Reshaping a minibinder against an RNase III domain protein

The target, an RNase III domain-containing protein from Herpotrichiellaceae: MAQIQFDLTRAEEITRYQFRDRGLLYEALQSATRDRDELTGEIHESDGNRRLAKLGFAVLELAVVDEWFRRGMSHRELDLLRKKFLAKDYLSDAAQQKALHTCLSMSQRQENIAAPPMTMKLVLSAVMGAVWLDADLNLSEGLNNVKWVMQTFGSVYLYCS

The starting binder, 63 residues long: EPVNADGLTLAEQKERKRRRNAIMAKMSRLYVASGGDPAESSVEEMLTVLSADDLAEYRDLTA

The site combines a target loop running from R16 to R20 with a helical surface bearing W148 and Q151, plus K98 and E141. The binder's first helix lies across these, and the loop after it reaches the target's R16 and K98. Nothing here was measured in a lab: every structure and every effect is computed. Each mutant is built on the best design so far, called the current lead, and compared with it.

1. The first mutant is K14W+P38L+S41W. The binder's K14 rests against the target's R20, while P38 and S41 hydrogen-bond through their backbones to the target's R16. Introduced into the starting design, the trio produces a predicted loss in binding. No reliable bound arrangement emerges, so there are no new contacts to inspect. Bulky groups may disturb the loop or suit the charged R20 poorly, but the three effects can't be separated.

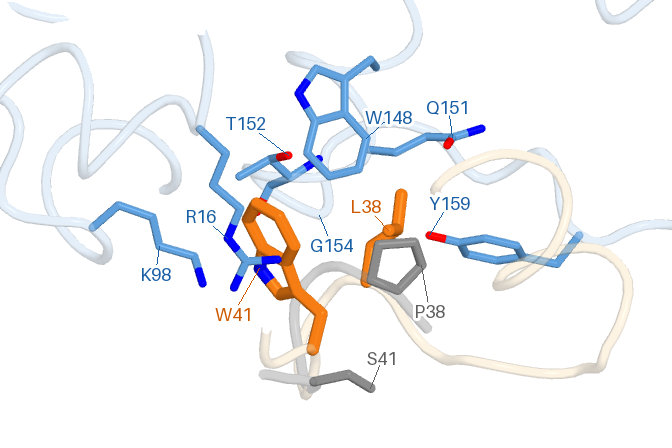
P38L and S41W overlaid on the starting pose near the target's R16, K98 and Q151, with old side chains gray, new ones orange and target residues blue. In every panel, a dashed line is a polar contact in that particular model; the text counts only contacts that most of the models share.

2. Next is S28I, in the first helix, where serine lies against the target's W148 and hydrogen-bonds to Q151. With S28I, the predicted affinity falls, and the binder's placement becomes uncertain. Isoleucine might seem a natural partner for tryptophan, but it can't make serine's side-chain hydrogen bond, and its branched shape may fit badly here.

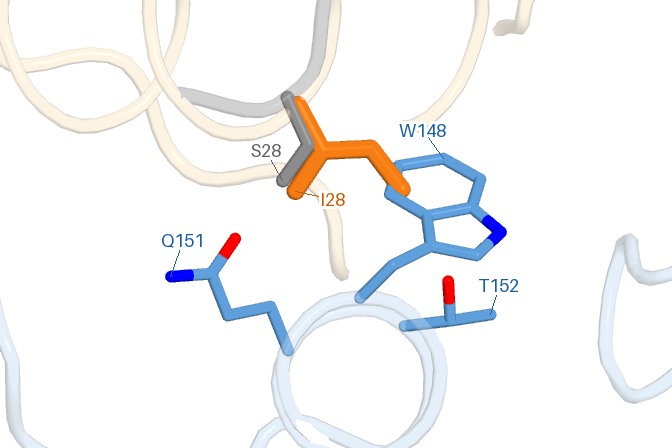
S28I overlaid on the starting pose, beside the target's W148, Q151 and T152.

3. K17G+N21F+A25L alters three successive turns of that helix. The binder's K17 contacts the target's Q18 and R20 and hydrogen-bonds to the F19 backbone. N21 sits against the target's Y17 and bonds to the Q18 backbone, while A25 grazes W148. The short version: likely worse binding, with no trustworthy model of the complex. Neither glycine nor phenylalanine can supply those side-chain hydrogen bonds, a plausible cause, though no replacement is tested alone.

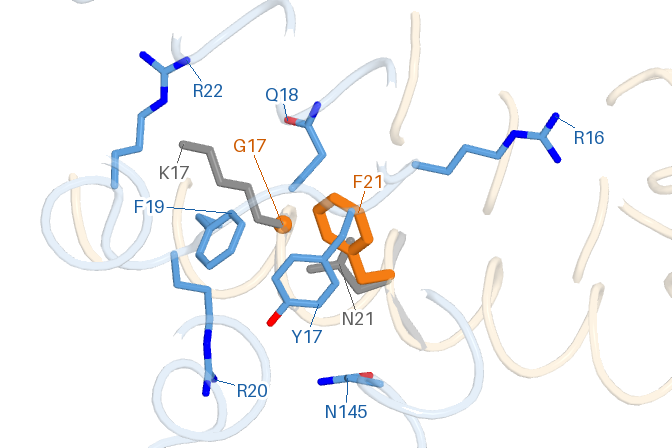
N21F and K17G overlaid on the starting pose, along the target's Y17, Q18, F19 and R20.

4. K14R swaps one positive side chain for another where the binder leans on the target's R20. Following K14R, predicted binding is greatly enhanced, and this mutant becomes the current lead. The arginine keeps the contact and adds a hydrogen bond to the backbone of the target's R20. Elsewhere, the binder's own R20 gains a bond to the target's R16 backbone, and S28 eases off W148. Arginine's longer reach and extra hydrogen-bond donors probably help it catch a carbonyl that lysine misses.

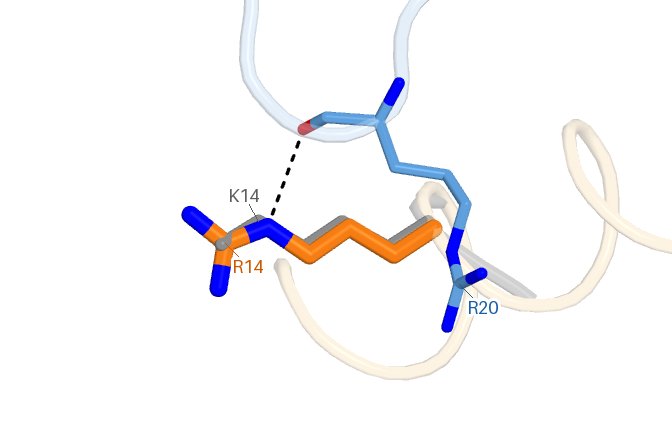
K14R next to the target's R20.

5. G36F+V43Y adds two aromatic rings. The binder's G36, in the loop, has no lasting contact with the target, and V43, in the second helix, presses against the target's R16. The modelled complex is much weaker than the current lead's, and its geometry is unreliable. The loop may need glycine's flexibility, or tyrosine may be too big for the space beside R16.

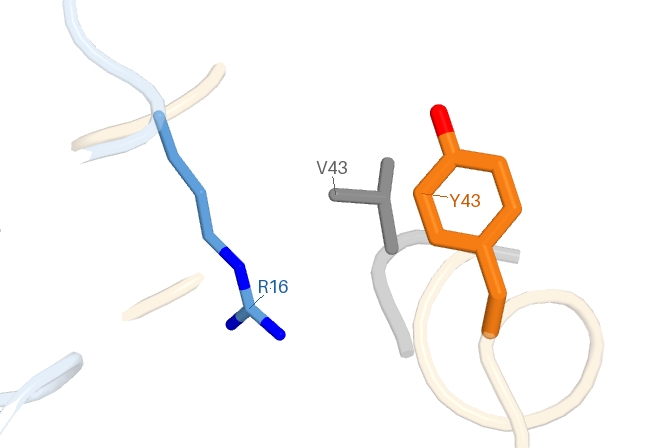
V43Y overlaid on the lead's pose, by the target's R16.

6. A39Y changes a binder loop residue whose backbone hydrogen-bonds to the target's K98 and to the backbone of Q151. Introduced into the current lead, it produces a large predicted loss in binding, and the binder finds no convincing position. Backbone bonds need the two chains to come close, and a tyrosine ring could hold them apart.

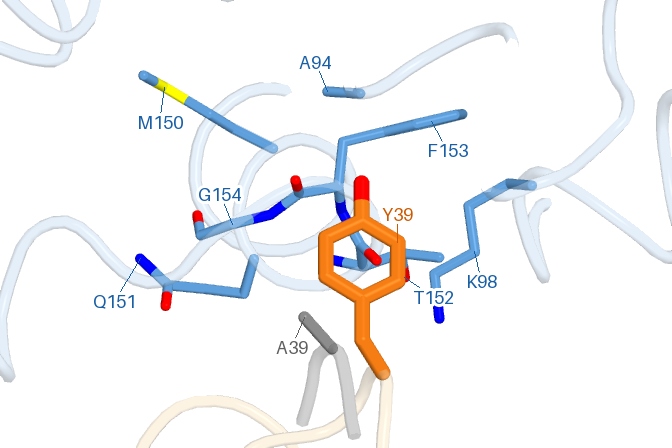
A39Y overlaid on the lead's pose, among the target's K98, Q151, T152 and G154.

7. M46R replaces a methionine in the binder's second helix that only brushes the target's R16. With M46R, the expected affinity drops sharply, leaving no dependable structure of the complex. So faint a contact explains little by itself. The new charge may repel R16, or methionine may help hold the binder's helices together.

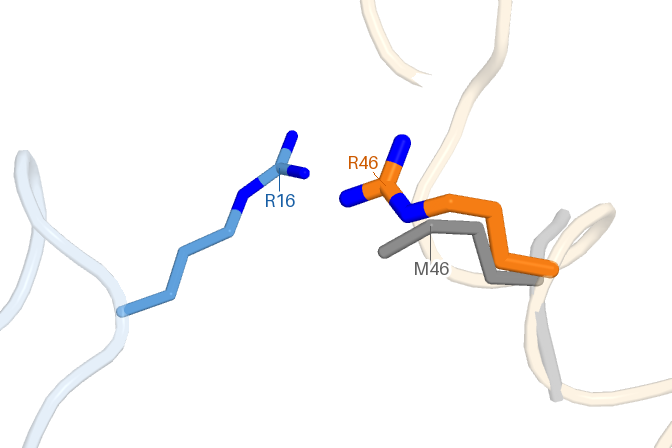
M46R overlaid on the lead's pose, near the target's R16.

8. M24K changes a first-helix residue that nestles against both R16 and W148 of the target. The short version: likely much worse binding, with the docking left uncertain. Lysine is about as long as methionine, but it brings a positive charge next to an arginine and into a partly nonpolar spot, which is probably costly.

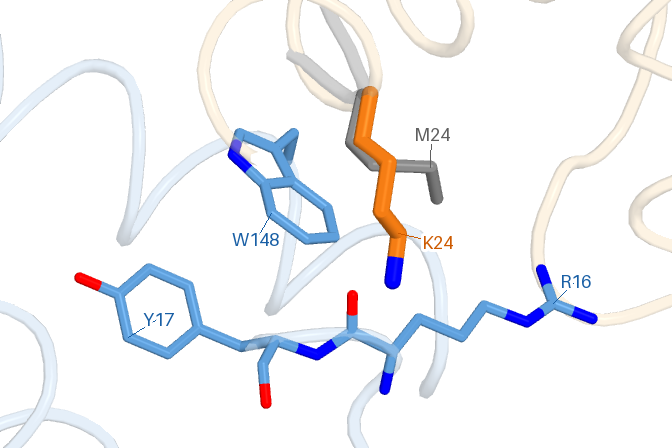
M24K overlaid on the lead's pose, with the target's R16, Y17 and W148.

9. N21M takes up position 21 on its own. In the current lead, this asparagine touches the target's Y17 and W148 and hydrogen-bonds to the Q18 backbone. Following N21M, computed binding is strongly reduced. The binder shifts, and methionine contacts the target's Y17, N145 and W148 without the bond to Q18. The binder's R14 and K17 lose their bonds to the target backbone, pairing instead with the target's D136 and Y17, respectively. Asparagine seems to keep the helix aligned with the target loop, which would also fit the N21F result in mutant 3.

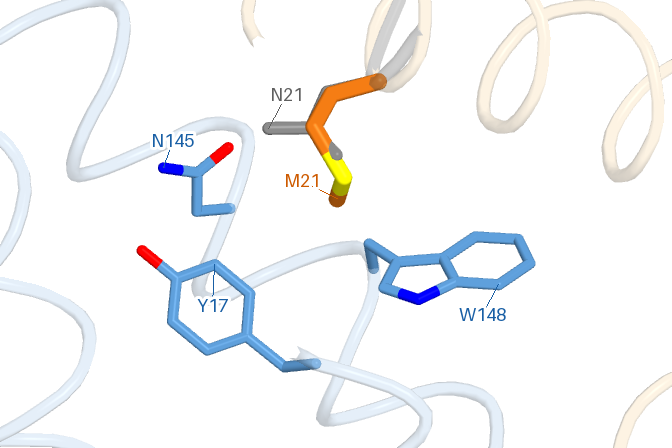
N21M with the target's Y17, N145 and W148, the earlier binder overlaid on the new pose.

10. In S28P+S41A, the binder's S28 by now only skims the target's W148 and Q151, and S41 bonds through its backbone to the target's R16. This mutant is predicted to bind far less tightly than the current lead. A41 keeps the backbone bond, and P28 meets the target's W148, Q151 and Y157. The binder moves, with M27, R29 and V32 gaining contacts, while its R20 and M24 let go of the target's R16 and its A25 leaves W148. Proline tends to bend helices, making it the likelier culprit, though it isn't isolated.

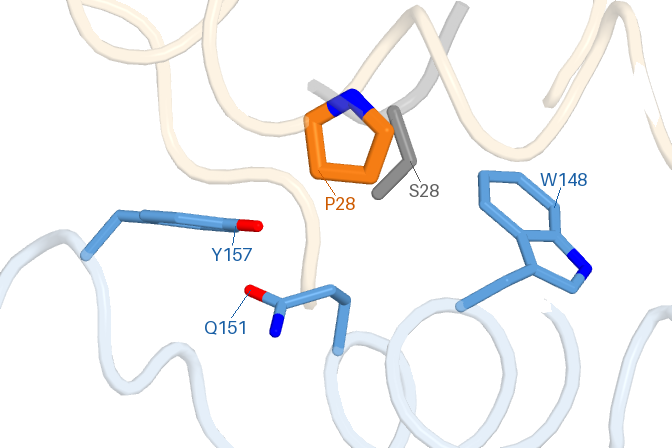
S28P alongside the target's W148, Q151 and Y157.

11. R14E+A39M changes the binder arginine that bonds to the target's R20 backbone and the alanine whose backbone meets the target's K98 and Q151. Introduced into the current lead, the pair produces a steep predicted loss in binding and no credible bound structure. Glutamate might look attractive beside R20, but it can't donate a hydrogen bond to a carbonyl. Methionine may also crowd position 39, as tyrosine appears to, so either could be responsible.

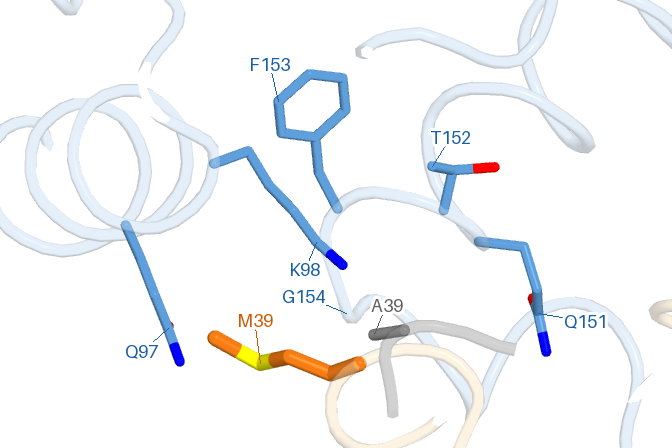
A39M near the target's K98, Q151, T152 and G154.

12. P2R+S41A pairs a replacement near the binder's N-terminus, where proline has no regular target contact, with another at the serine whose backbone bonds to the target's R16. With P2R+S41A, the predicted affinity rises, and both are carried into the new lead. R2 makes no steady contact either, A41 preserves the bond, and the binder's D37 gains a hydrogen bond to the target's S155. The contacts don't reveal which replacement helps. They do suggest that position 41 can spare its hydroxyl, pointing further toward proline in mutant 10.

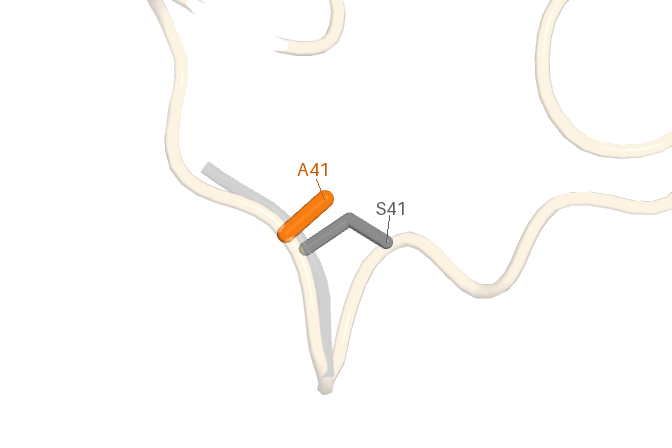
S41A, with no target residue close enough to be drawn.

13. R14L+S42F+V43I puts hydrophobic replacements at three binder positions. R14 contacts the target's R20 and bonds to its backbone, S42 glances off the target's R16, and V43 sits against that same arginine. The short version: likely far worse binding, and no well-defined complex. Leucine can't make the hydrogen bond, which fits the other results at position 14, but extra bulk near R16 could matter just as much.

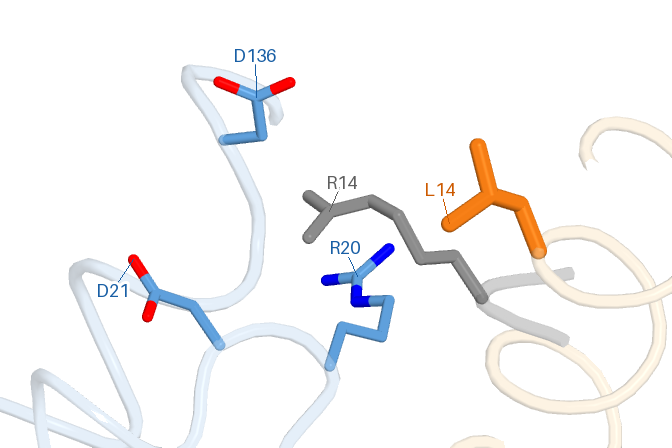
R14L overlaid on the lead's pose, near the target's R20, D21 and D136.

14. R29E reverses the charge of a first-helix binder residue that has no persistent contact with the target. Following R29E, modelled binding is heavily reduced, and the binder no longer docks with any certainty. The interface contacts don't explain this. Longer-range electrostatics or the binder's own stability might be involved.

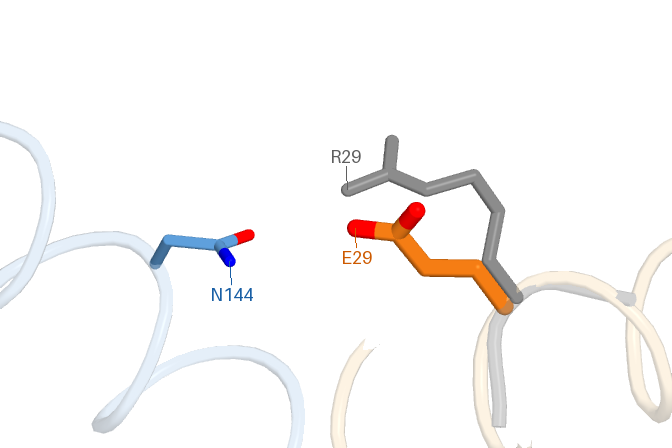
R29E overlaid on the lead's pose, near the target's N144.

15. V32A+D37A trims two binder side chains. V32 lightly touches the target's Q151 and S161, and D37 hydrogen-bonds to the target's S155. The resulting complex is expected to be less tight than the current lead's. A32 keeps the same faint contacts, while A37 has no steady partner. The missing bond is one possible cause, though the smaller side chain at 32 may contribute.

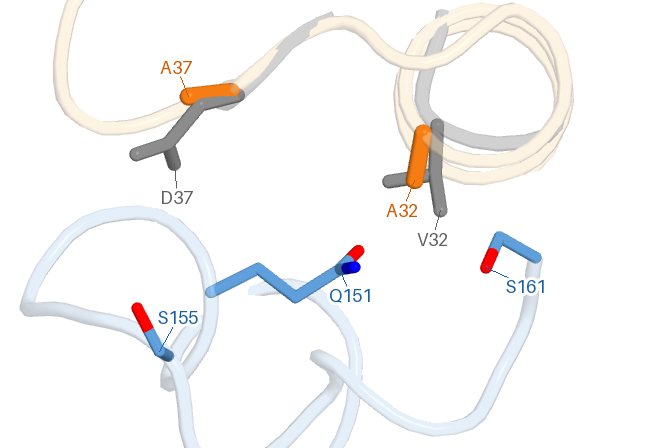
V32A and D37A with the target's Q151, S155 and S161.

16. R20Y+S28N+D60E spans two helices. The binder's R20 contacts the target's Q18 and bonds to the R16 backbone, S28 bonds to the target's Q151, and D60, in the third helix, has no lasting contact. Introduced into the current lead, the three produce a predicted gain in binding and are kept. Y20 still lies against Q18, N28 settles on the target's W148, and E60 stays clear of the target. Both of the old hydrogen bonds go, as does D37's bond to S155, and the binder's N21 and A39 lose touch with the target's W148 and G154, respectively. Better packing at 20 or 28 may compensate, but no single replacement can take the credit, and the bond to S155 appears dispensable here.

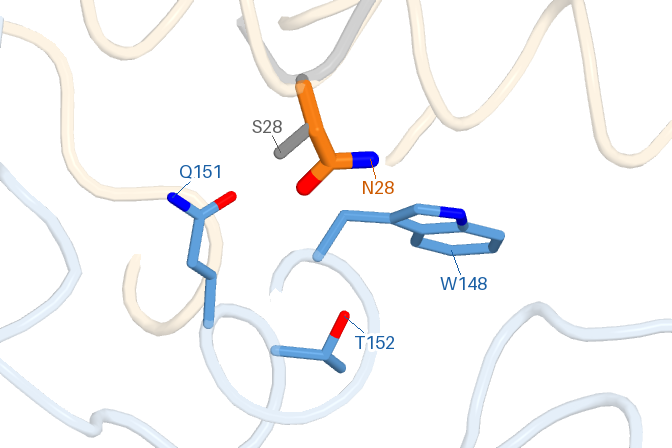
S28N beside the target's W148, Q151 and T152.

The best design overall is mutant 16, which carries P2R+K14R+R20Y+S28N+S41A+D60E. Its modelled interface is confident, and it is predicted to bind much better than the starting design.

Its sequence: ERVNADGLTLAEQRERKRRYNAIMAKMNRLYVASGGDPAEASVEEMLTVLSADDLAEYRELTA

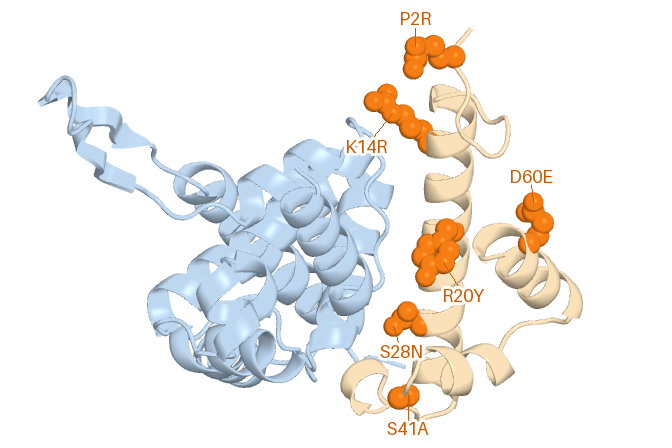
The whole final complex, with the target pale blue, the binder pale orange and the side chains that differ from the start as orange spheres.

So what does this target want? Along its R16 to R20 loop, the predictions favor polar binder side chains that can reach backbone groups: K17 for the target's F19 and N21 for its Q18. They also favor arginine at binder position 14, the only replacement that helps in isolation, although in the final model it rests on the target's R20 without the earlier hydrogen bond. The binder's R18 touches that arginine too, and tyrosine at 20 is accommodated against the target's Q18.

Around the target's W148, the predictions favor uncharged methionine at binder position 24, with alanine at 25 and a small polar residue, serine or asparagine, at 28. The binder's loop works mainly through its backbone, with P38 and A41 bonding to the target's R16 and A39 to K98. Small side chains appear to suit it, with valine at 43 also resting on R16.

The predictions disfavor bulky replacements in and around that loop, hydrophobic ones at 21, isoleucine or proline at 28, positive charge at 24 or 46, and glutamate at 29, although several of these appear only alongside other replacements.